Client: The target is a bacterial MIP18 family-like domain-containing protein.

Target sequence: MPTKKQVETLLKTIPDPELGISVVDLGLIYGVTVAPKTGMVTILMTLTTIGCPLFHLIADPIKEAVGGLPGVKKVDVDLTFEPPWSVELMSREARIQLGFD

Starting antibody Fv: VH: QVQLVQSGAEVKKPGSSVKVSCKASGGSSDLVIYHWVRQAPGQGLEWIGRIIPEEGLTNYNQKFKGRATITADKSTSTAYMELSSLRSEDTAVYYCAREELLSGLIRVYWGQGTLVTVSS VL: QIQLTQSPSSLSASVGDRVTITCSASSSVYNVYWYQQKPGKAPKAWIYYTSRLASGVPSRFSGSGSGTDYTLTISSLQPEDFATYYCQQSYGYPWTFGGGTKVEIK

A model of the two together, with the target as the first chain:
């Protein structure tokens, strides 16, 4: 089973499909829960706007990448807008890339 | 500005193993990923797998399941790929490719390749 | 696994010609990468994320596409553009490459 840190590191490699910037750097990942006894990993995430591009375009690559880790039996990717996403959640590097700085 | 230097060519017998190294120098990045890709003579490119050295996270092409092992040594900036139970169809140039994430940008650098010849 | 089919497998064109190479995926991918490989050399990253040129790549190169269909275009072919070009997807595992398109200059 992966650790929470291992899953978080792997998520850095997952780009937003439109922006080509990591979902982590965009501030889209709100939480990671690893349940070693059941083999479940849960990723809580958001989108930059409600009604944006189809959620599954981001969620499906996450499920495939995390599901490929040893011992993982199930991956849930849950969508929330609480708290709402904001530009302050982006990394400094992502803000510079997108022209917010 | 990143340079990748791979170990030298090898000639192997069927059933044996090979371990190819890829040493990186230079570069600055937030996250590093090493990929291994092979190219049989006159053929296209085939992905073997990758490692994220920060956490030792691997993923392998199912075609190589049980035969390929990818490792990395962060202290020497070196990635390794070992392929066991070699067959004649494993004759190929084996490339390492280093993917770097820096400031939200991805860059990919390739090593010079390592010819592995499998013959009796 | 997602298969990428490149077309044509080879082509021969004159200096100054517009060249178009296609990459078709067996299911939707979001982006493709393009690599250039010259004989006896390692591949070089050429285009990232469908349309973003790698550093040092001439502006005569462009990439476009979405879903299953992607294109690399050379607006005015030059002698140094002789190479084989590969598309690659990283949306699904295993990561896969197209079969390559060899560009020859007459």
């Amino acid at each position: 089973m992966p650790t929470k840190k291992q899953v978080e590191t792997l998520l850095k490699t997952i780009p937003d499909p439109e922006l080509g910037i990591s979902v982590v750097d965009l501030g889209l990942i709100y939480g990671v829960t690893v349940a070693p006894k059941t083999g479940m990993v849960t990723i809580l995430m958001t989108l930059t706007t409600i009604g944006c591009p189809l959620f599954h375009l981001i969620a499906d690559p996450i499920k495939e990448a995390v599901g490929g880790l040893p011992g993982v039996k199930k991956v849930d990717v849950d969508l929330t807008f609480e708290p709402p996403w904001s530009v302050e959640l982006m990394s400094r590097e992502a803000r510079i890339q997108l022209g917010f700085d | 500005q990143v340079q990748l230097v791979q170990s030298g060519a090898e000639v192997k017998k069927p059933g044996s193993s090979v371990k190819v190294s890829c040493k990186a120098s230079g570069g600055s990045s937030d996250l590093v990923i090493y990929h291994w890709v092979r190219q049989a003579p006159g053929q296209g490119l085939e992905w073997i797998g990758r490692i994220i050295p920060e956490e030792g996270l691997t993923n392998y092409n199912q075609k190589f399941k049980g035969r390929a092992t990818i490792t990395a040594d962060k202290s020497t900036s070196t990635a390794y790929m070992e392929l066991s139970s070699l067959r004649s169809e494993d004759t190929a140039v084996y490339y390492c490719a280093r993917e770097e994430l820096l400031s939200g940008l991805i860059r990919v650098y390739w090593g010079q390749g390592t010819l592995v010849t499998v013959s009796s | 696994q997602i298969q990428l089919t490149q077309s044509p497998s080879s082509l021969s064109a004159s200096v100054g010609d517009r060249v178009t190479i296609t990459c078709s995926a067996s299911s939707s991918v979001y982006n493709v990468y393009w690599y250039q490989q010259k004989p006896g050399k390692a591949p070089k990253a050429w285009i990232y994320y469908t349309s973003r040129l790698a550093s040092g790549v001439p502006s005569r190169f462009s990439g476009s596409g979405s879903g299953t269909d992607y294109t690399l275009t050379i607006s005015s072919l030059q002698p140094e553009d002789f190479a084989t070009y590969y598309c690659q997807q990283s949306y699904g595992y295993p990561w896969t490459f197209g079969g390559g398109t060899k560009v020859e200059i007459k």

Consultant: Every structure and every effect on binding discussed here is computed, not measured.

Client: Numbering sequentially along the heavy chain (HC) and light chain (LC), the first round combines HC L57->T, HC L101->F and LC N31->G. What happens?

Consultant: HC L57 rests against target Q6, HC L101 lies against target K12, and LC N31 hydrogen-bonds to the backbone of target P17. Predicted affinity decreases sharply, so the start remains the parent sequence. No reliable binding pose emerges, and the loss cannot be pinned on any one mutation.

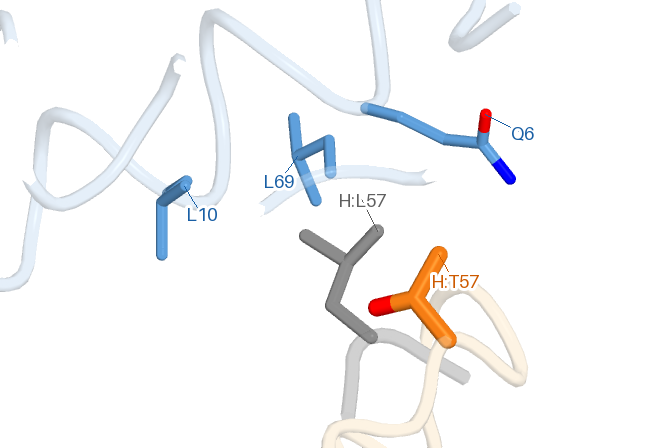
HC L57->T near target Q6, L10 and L69, with the old side chain gray, the new one orange and target residues blue. The close-ups each come from a single predicted structure, whose polar contacts are dashed; the text goes by what most predictions agree on, which may be fewer bonds.

Client: What about LC Y30->R alone?

Consultant: The tyrosine lies against target P17, E18 and L57. The variant is far inferior by the score and is dropped. Its placement on the target is uncertain. Arginine could in principle pair with target E18, but a flat ring probably suits the proline and leucine better than a flexible, charged chain.

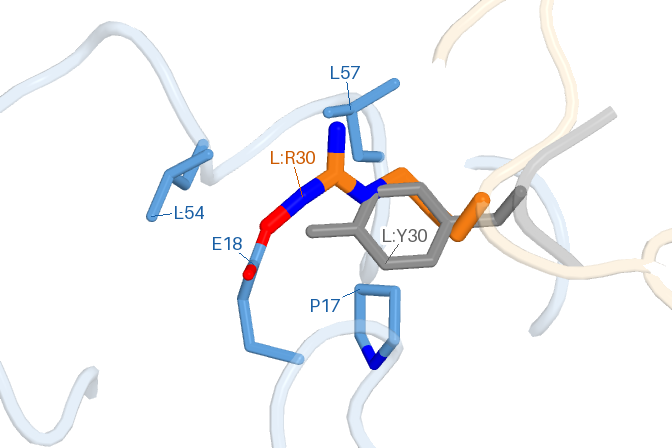
LC Y30->R beside target P17, E18, L54 and L57.

Client: How does LC Y49->F fare?

Consultant: This tyrosine covers P15 and G20 in a target loop. Predicted affinity increases, and LC F49 enters the parent sequence. Phenylalanine touches the same residues, while elsewhere the backbone of LC Y93 loses a hydrogen bond to target E64. The contacts don't explain the gain, though a ring without a hydroxyl may be easier to bury against proline and glycine.

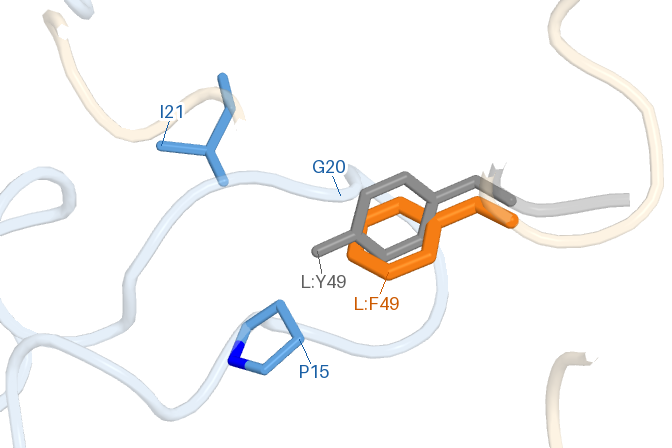
LC Y49->F with target P15, G20 and I21.

Client: And LC N31->Q?

Consultant: The asparagine bonds to the backbone of target P17. The mutation is predicted to be harmless but offers no gain, so the parent sequence keeps N31. The longer glutamine loses the bond and only grazes that proline, which suggests the bond contributes little.

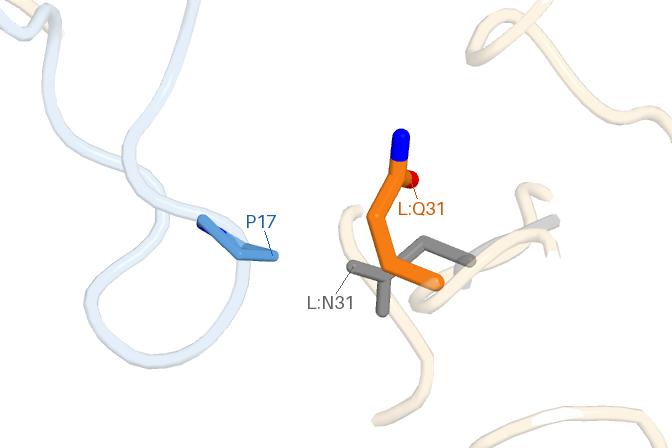
LC N31->Q next to target P17.

Client: The next round joins HC I52->T, HC L57->Y and LC N31->L. What do they do?

Consultant: HC I52 brushes target T9, L10 and T13, HC L57 meets target Q6, and LC N31 has its bond to target P17. Together the mutations are predicted to be very harmful, and none is kept. Without a dependable pose, the effects of added polarity, extra bulk and a lost amide cannot be separated.

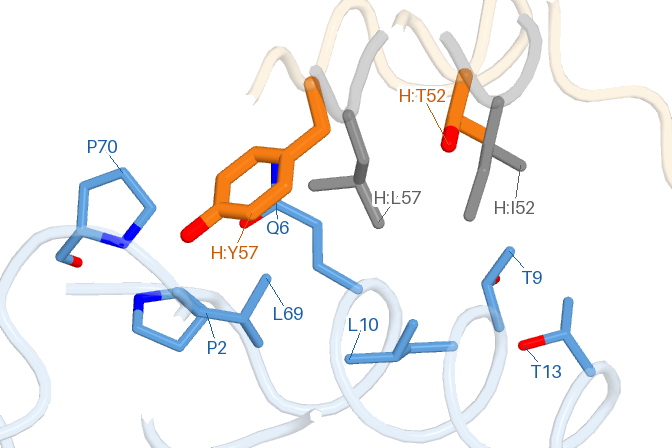
HC L57->Y and HC I52->T among target residues including Q6, T9, L10, T13 and L69.

Client: What follows from HC I33->H?

Consultant: The isoleucine sits against T13 on a target helix. Predicted affinity decreases steeply, and the isoleucine stays. The variant has no trustworthy pose. A branched hydrocarbon plausibly fits against the threonine's methyl group in a way that a polar, rigid imidazole cannot.

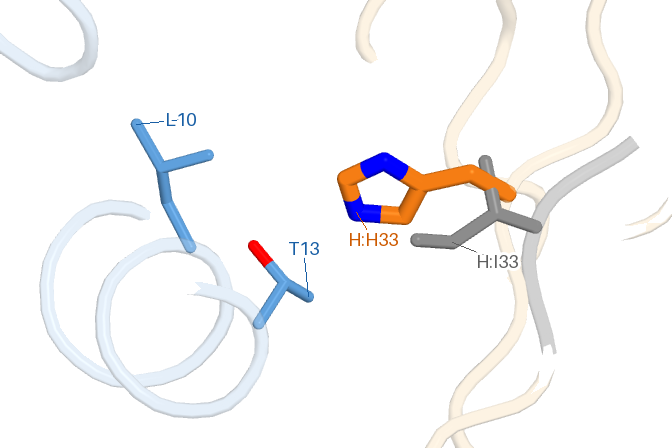
HC I33->H near target L10 and T13.

Client: How about LC Y93->R?

Consultant: In the current parent sequence, this tyrosine only skims target E64. The variant is inferior by the score and is set aside. Arginine lies against that glutamate and hydrogen-bonds to it through its own backbone, but forms no salt bridge. These added contacts don't account for the decline.

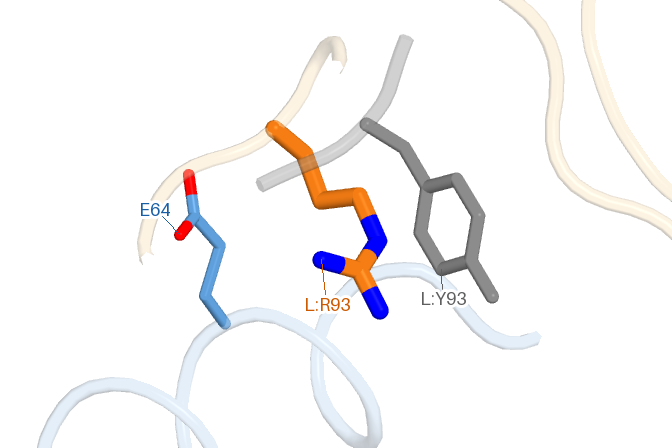
LC Y93->R beside target E64.

Client: What happens with HC S28->T, HC L31->I and HC L101->I together?

Consultant: HC S28 has no lasting target contact, HC L31 leans on target K12, and HC L101 now only brushes target K12 and T13. This combination is superior by the score, and all three mutations carry forward.

HC I31 contacts target T9, K12 and T13, HC I101 settles on target T13, and HC T28 still has no steady partner. Nearby, HC E54 gains contact with target T9, and HC I106 with target P15. Isoleucine branches closer to the backbone than leucine and may fit this helix more snugly, but no single mutation can take the credit.

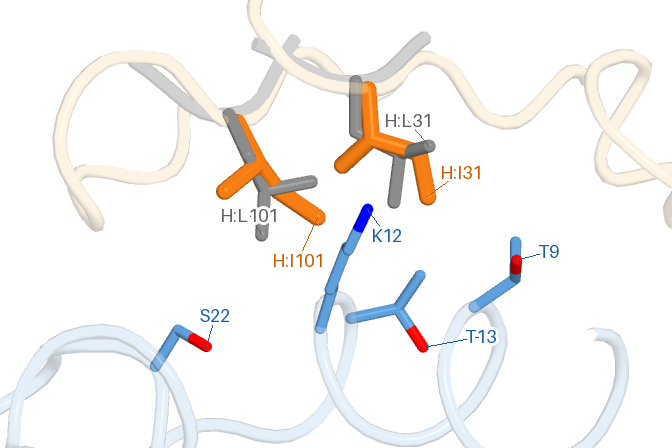
HC L31->I and HC L101->I with target T9, K12, T13 and S22.

Client: What does LC Y93->K do?

Consultant: Here the tyrosine touches target A65, and its backbone bonds to target E64. Lysine is predicted to be harmful and is not adopted. It keeps the backbone bond but loses the alanine contact. As with arginine, no salt bridge appears, so a nearby glutamate seems insufficient reason to add a positive charge.

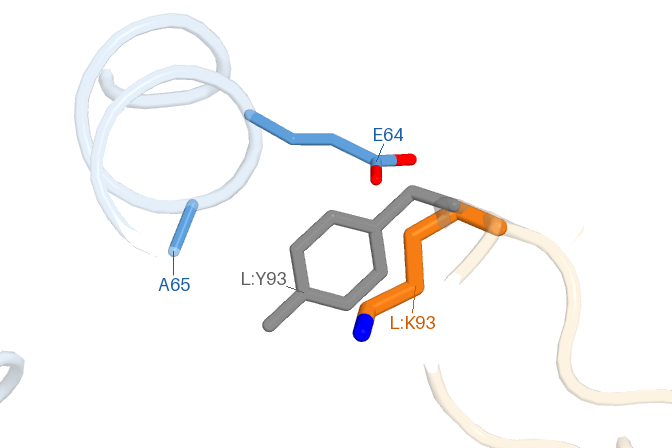
LC Y93->K near target E64 and A65.

Client: And the round with HC S103->T, LC Y30->D and LC N31->D?

Consultant: HC S103 contacts target E93, LC Y30 rests on target L57, and LC N31 lightly touches target P17. The variant is far inferior by the score, leaving the parent sequence unchanged. It cannot be placed reliably. Adjacent carboxylates may be poor partners for leucine and proline, and losing the LC Y30 ring may matter again, but neither cause is isolated.

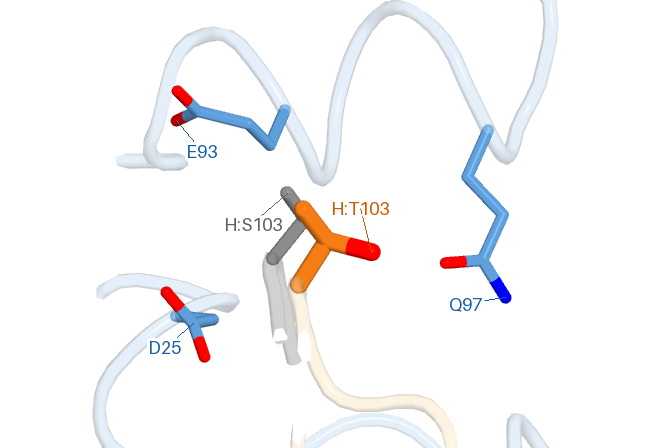
HC S103->T with target D25, E93 and Q97.

Client: What about HC S103->A by itself?

Consultant: The serine sits against E93 on a target helix. Predicted affinity is essentially unchanged, and the serine is retained. Alanine makes the same contact, although LC Y91 loses touch with target D60. The serine hydroxyl therefore looks dispensable.

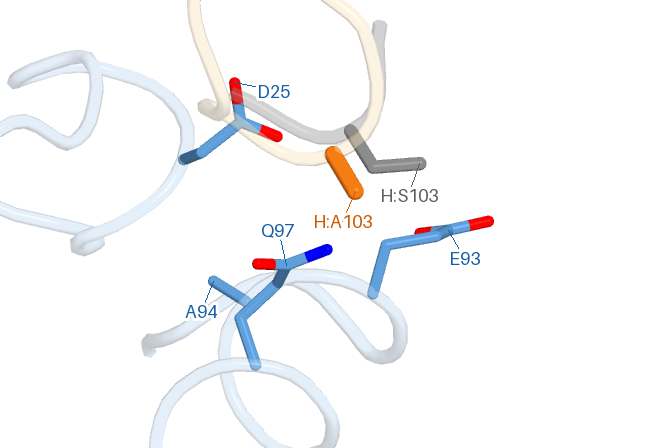
HC S103->A beside target D25, E93, A94 and Q97.

Client: How does LC F49->Y compare with the parent sequence?

Consultant: The phenylalanine lies over target P15 and G20. Predicted affinity decreases when the hydroxyl returns, so LC F49 stays. Tyrosine covers the same residues, and LC Y91 loses its contact with target D60. That contact also vanishes with the harmless HC S103->A, so the cost of burying a hydroxyl is the likelier explanation.

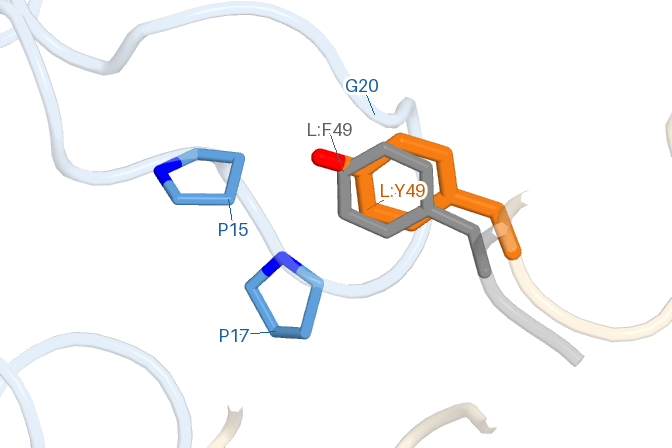
LC F49->Y near target P15, P17 and G20.

Client: What is the effect of LC R52->Y?

Consultant: The arginine hydrogen-bonds to the backbone of target E18 and L19. This mutation is predicted to be harmful and is left out. Tyrosine finds no stable contact, and LC Y91 again parts from target D60. Arginine's long reach and hydrogen-bond donors probably suit the loop's carbonyls better than a stiff ring does.

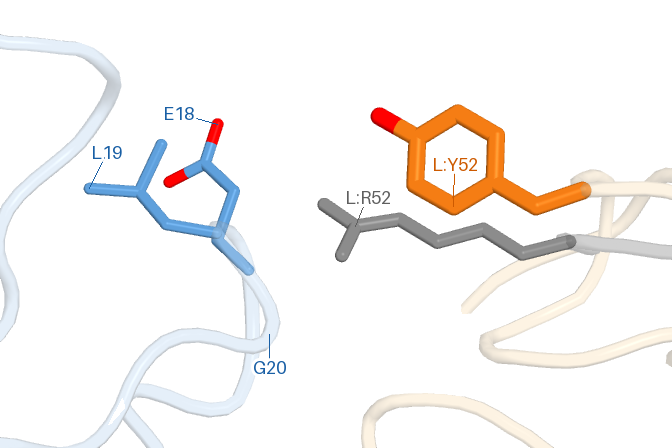
LC R52->Y with target E18, L19 and G20.

Client: And HC E55->F?

Consultant: The glutamate lies along target K5, Q6 and T9, forming a salt bridge with the lysine. Predicted affinity increases, and HC F55 joins the parent sequence. The ring gives up the salt bridge, keeps target Q6 and T9, and reaches target L10 and L69. Covering those leucines probably repays more than a charge pair that competes with water.

Other contacts shift too and may contribute. HC L57 gains target G68, HC L105 gains target I21, and LC R52 bonds to the backbone of target G20. HC D30 no longer sits near the like-charged target D25, while HC I31 loses target K12 and HC E54 loses target T9.

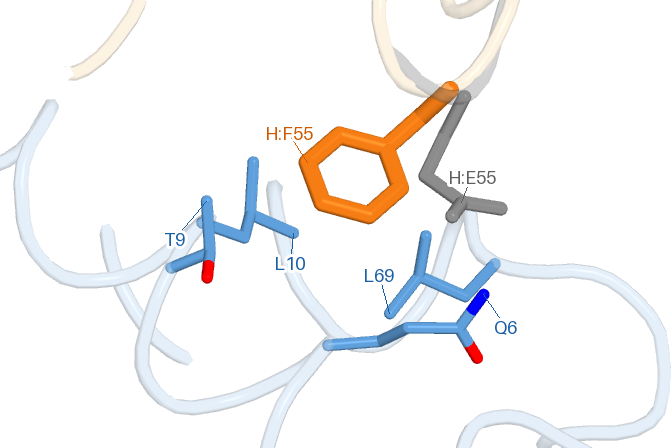
HC E55->F, with the old binder laid onto the new pose, near target Q6, T9, L10 and L69.

Client: What comes of LC Y93->A?

Consultant: The tyrosine now rests against target E64. The variant is about level by the score, so the parent sequence stands. Alanine makes no persistent contact, which implies the ring adds little. The earlier losses with arginine and lysine may thus reflect the long, positive side chains more than the missing tyrosine.

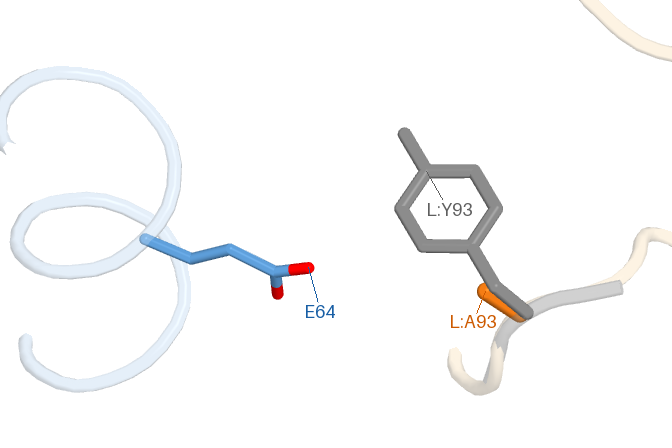
LC Y93->A next to target E64.

Client: How do HC I31->S, HC F55->V and HC G104->N fare together?

Consultant: HC I31 touches target T9 and T13, and HC F55 covers target Q6, T9, L10 and L69. The backbone of HC G104 hydrogen-bonds to the backbone of target S22 and to target D25. Predicted affinity decreases greatly, and the mutations are discarded. No credible pose remains. The smaller side chains may give up helix packing, and asparagine may crowd a close backbone approach, but their shares are unknown.

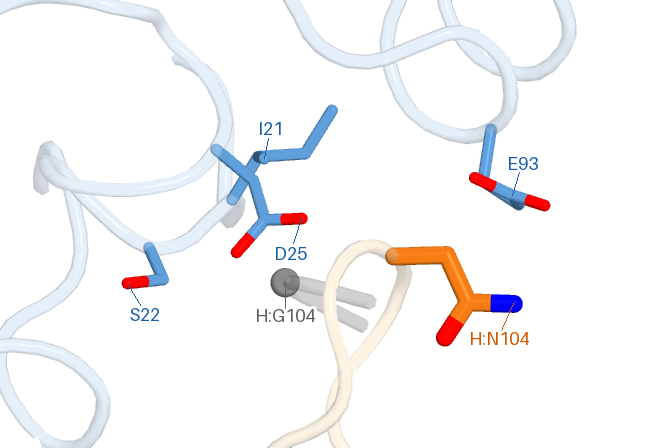
HC G104->N, with the variant laid onto the earlier design's pose, near target I21, S22, D25 and E93.

Client: Which design is best overall?

Consultant: The one carrying HC S28->T, HC L31->I, HC E55->F, HC L101->I and LC Y49->F. It is far superior to the start by the score, and its interface is predicted with confidence.

Final sequence: VH: QVQLVQSGAEVKKPGSSVKVSCKASGGTSDIVIYHWVRQAPGQGLEWIGRIIPEFGLTNYNQKFKGRATITADKSTSTAYMELSSLRSEDTAVYYCAREEILSGLIRVYWGQGTLVTVSS VL: QIQLTQSPSSLSASVGDRVTITCSASSSVYNVYWYQQKPGKAPKAWIYFTSRLASGVPSRFSGSGSGTDYTLTISSLQPEDFATYYCQQSYGYPWTFGGGTKVEIK

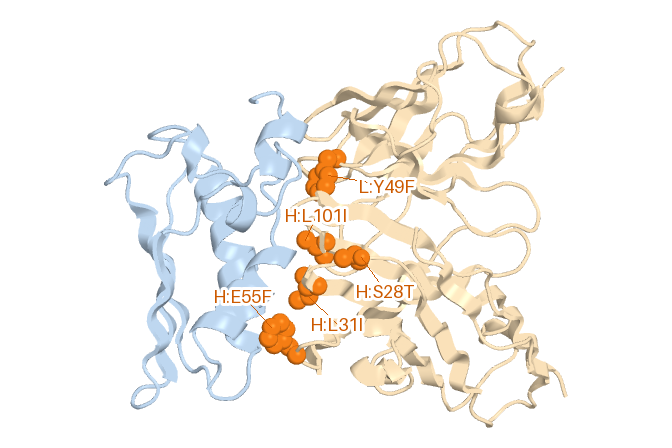
The whole final complex, with the target pale blue, the binder pale orange and side chains that differ from the start as orange spheres.

Client: So what does this target want from a binder?

Consultant: The predictions favor nonpolar packing on the target helix spanning Q6 to T13. That means isoleucines at HC 31 and HC 33 against target T13, and phenylalanine at HC 55, alongside HC L57, over target L10 and L69.

On the target loop from P15 to S22, they favor a ring without a hydroxyl at LC 49 and an arginine at LC 52 that reaches the backbone. HC L105 and HC I106 add hydrophobic contact, and HC G104 supplies backbone hydrogen bonds, though none of these three is tested alone. Tyrosine at LC 30, against target L57, also looks worth keeping.

They tolerate alanine at HC 103 or LC 93 and glutamine at LC 31. They disfavor histidine at HC 33, tyrosine at LC 49 or LC 52, and positive side chains at LC 30 or LC 93, even with a target glutamate close by.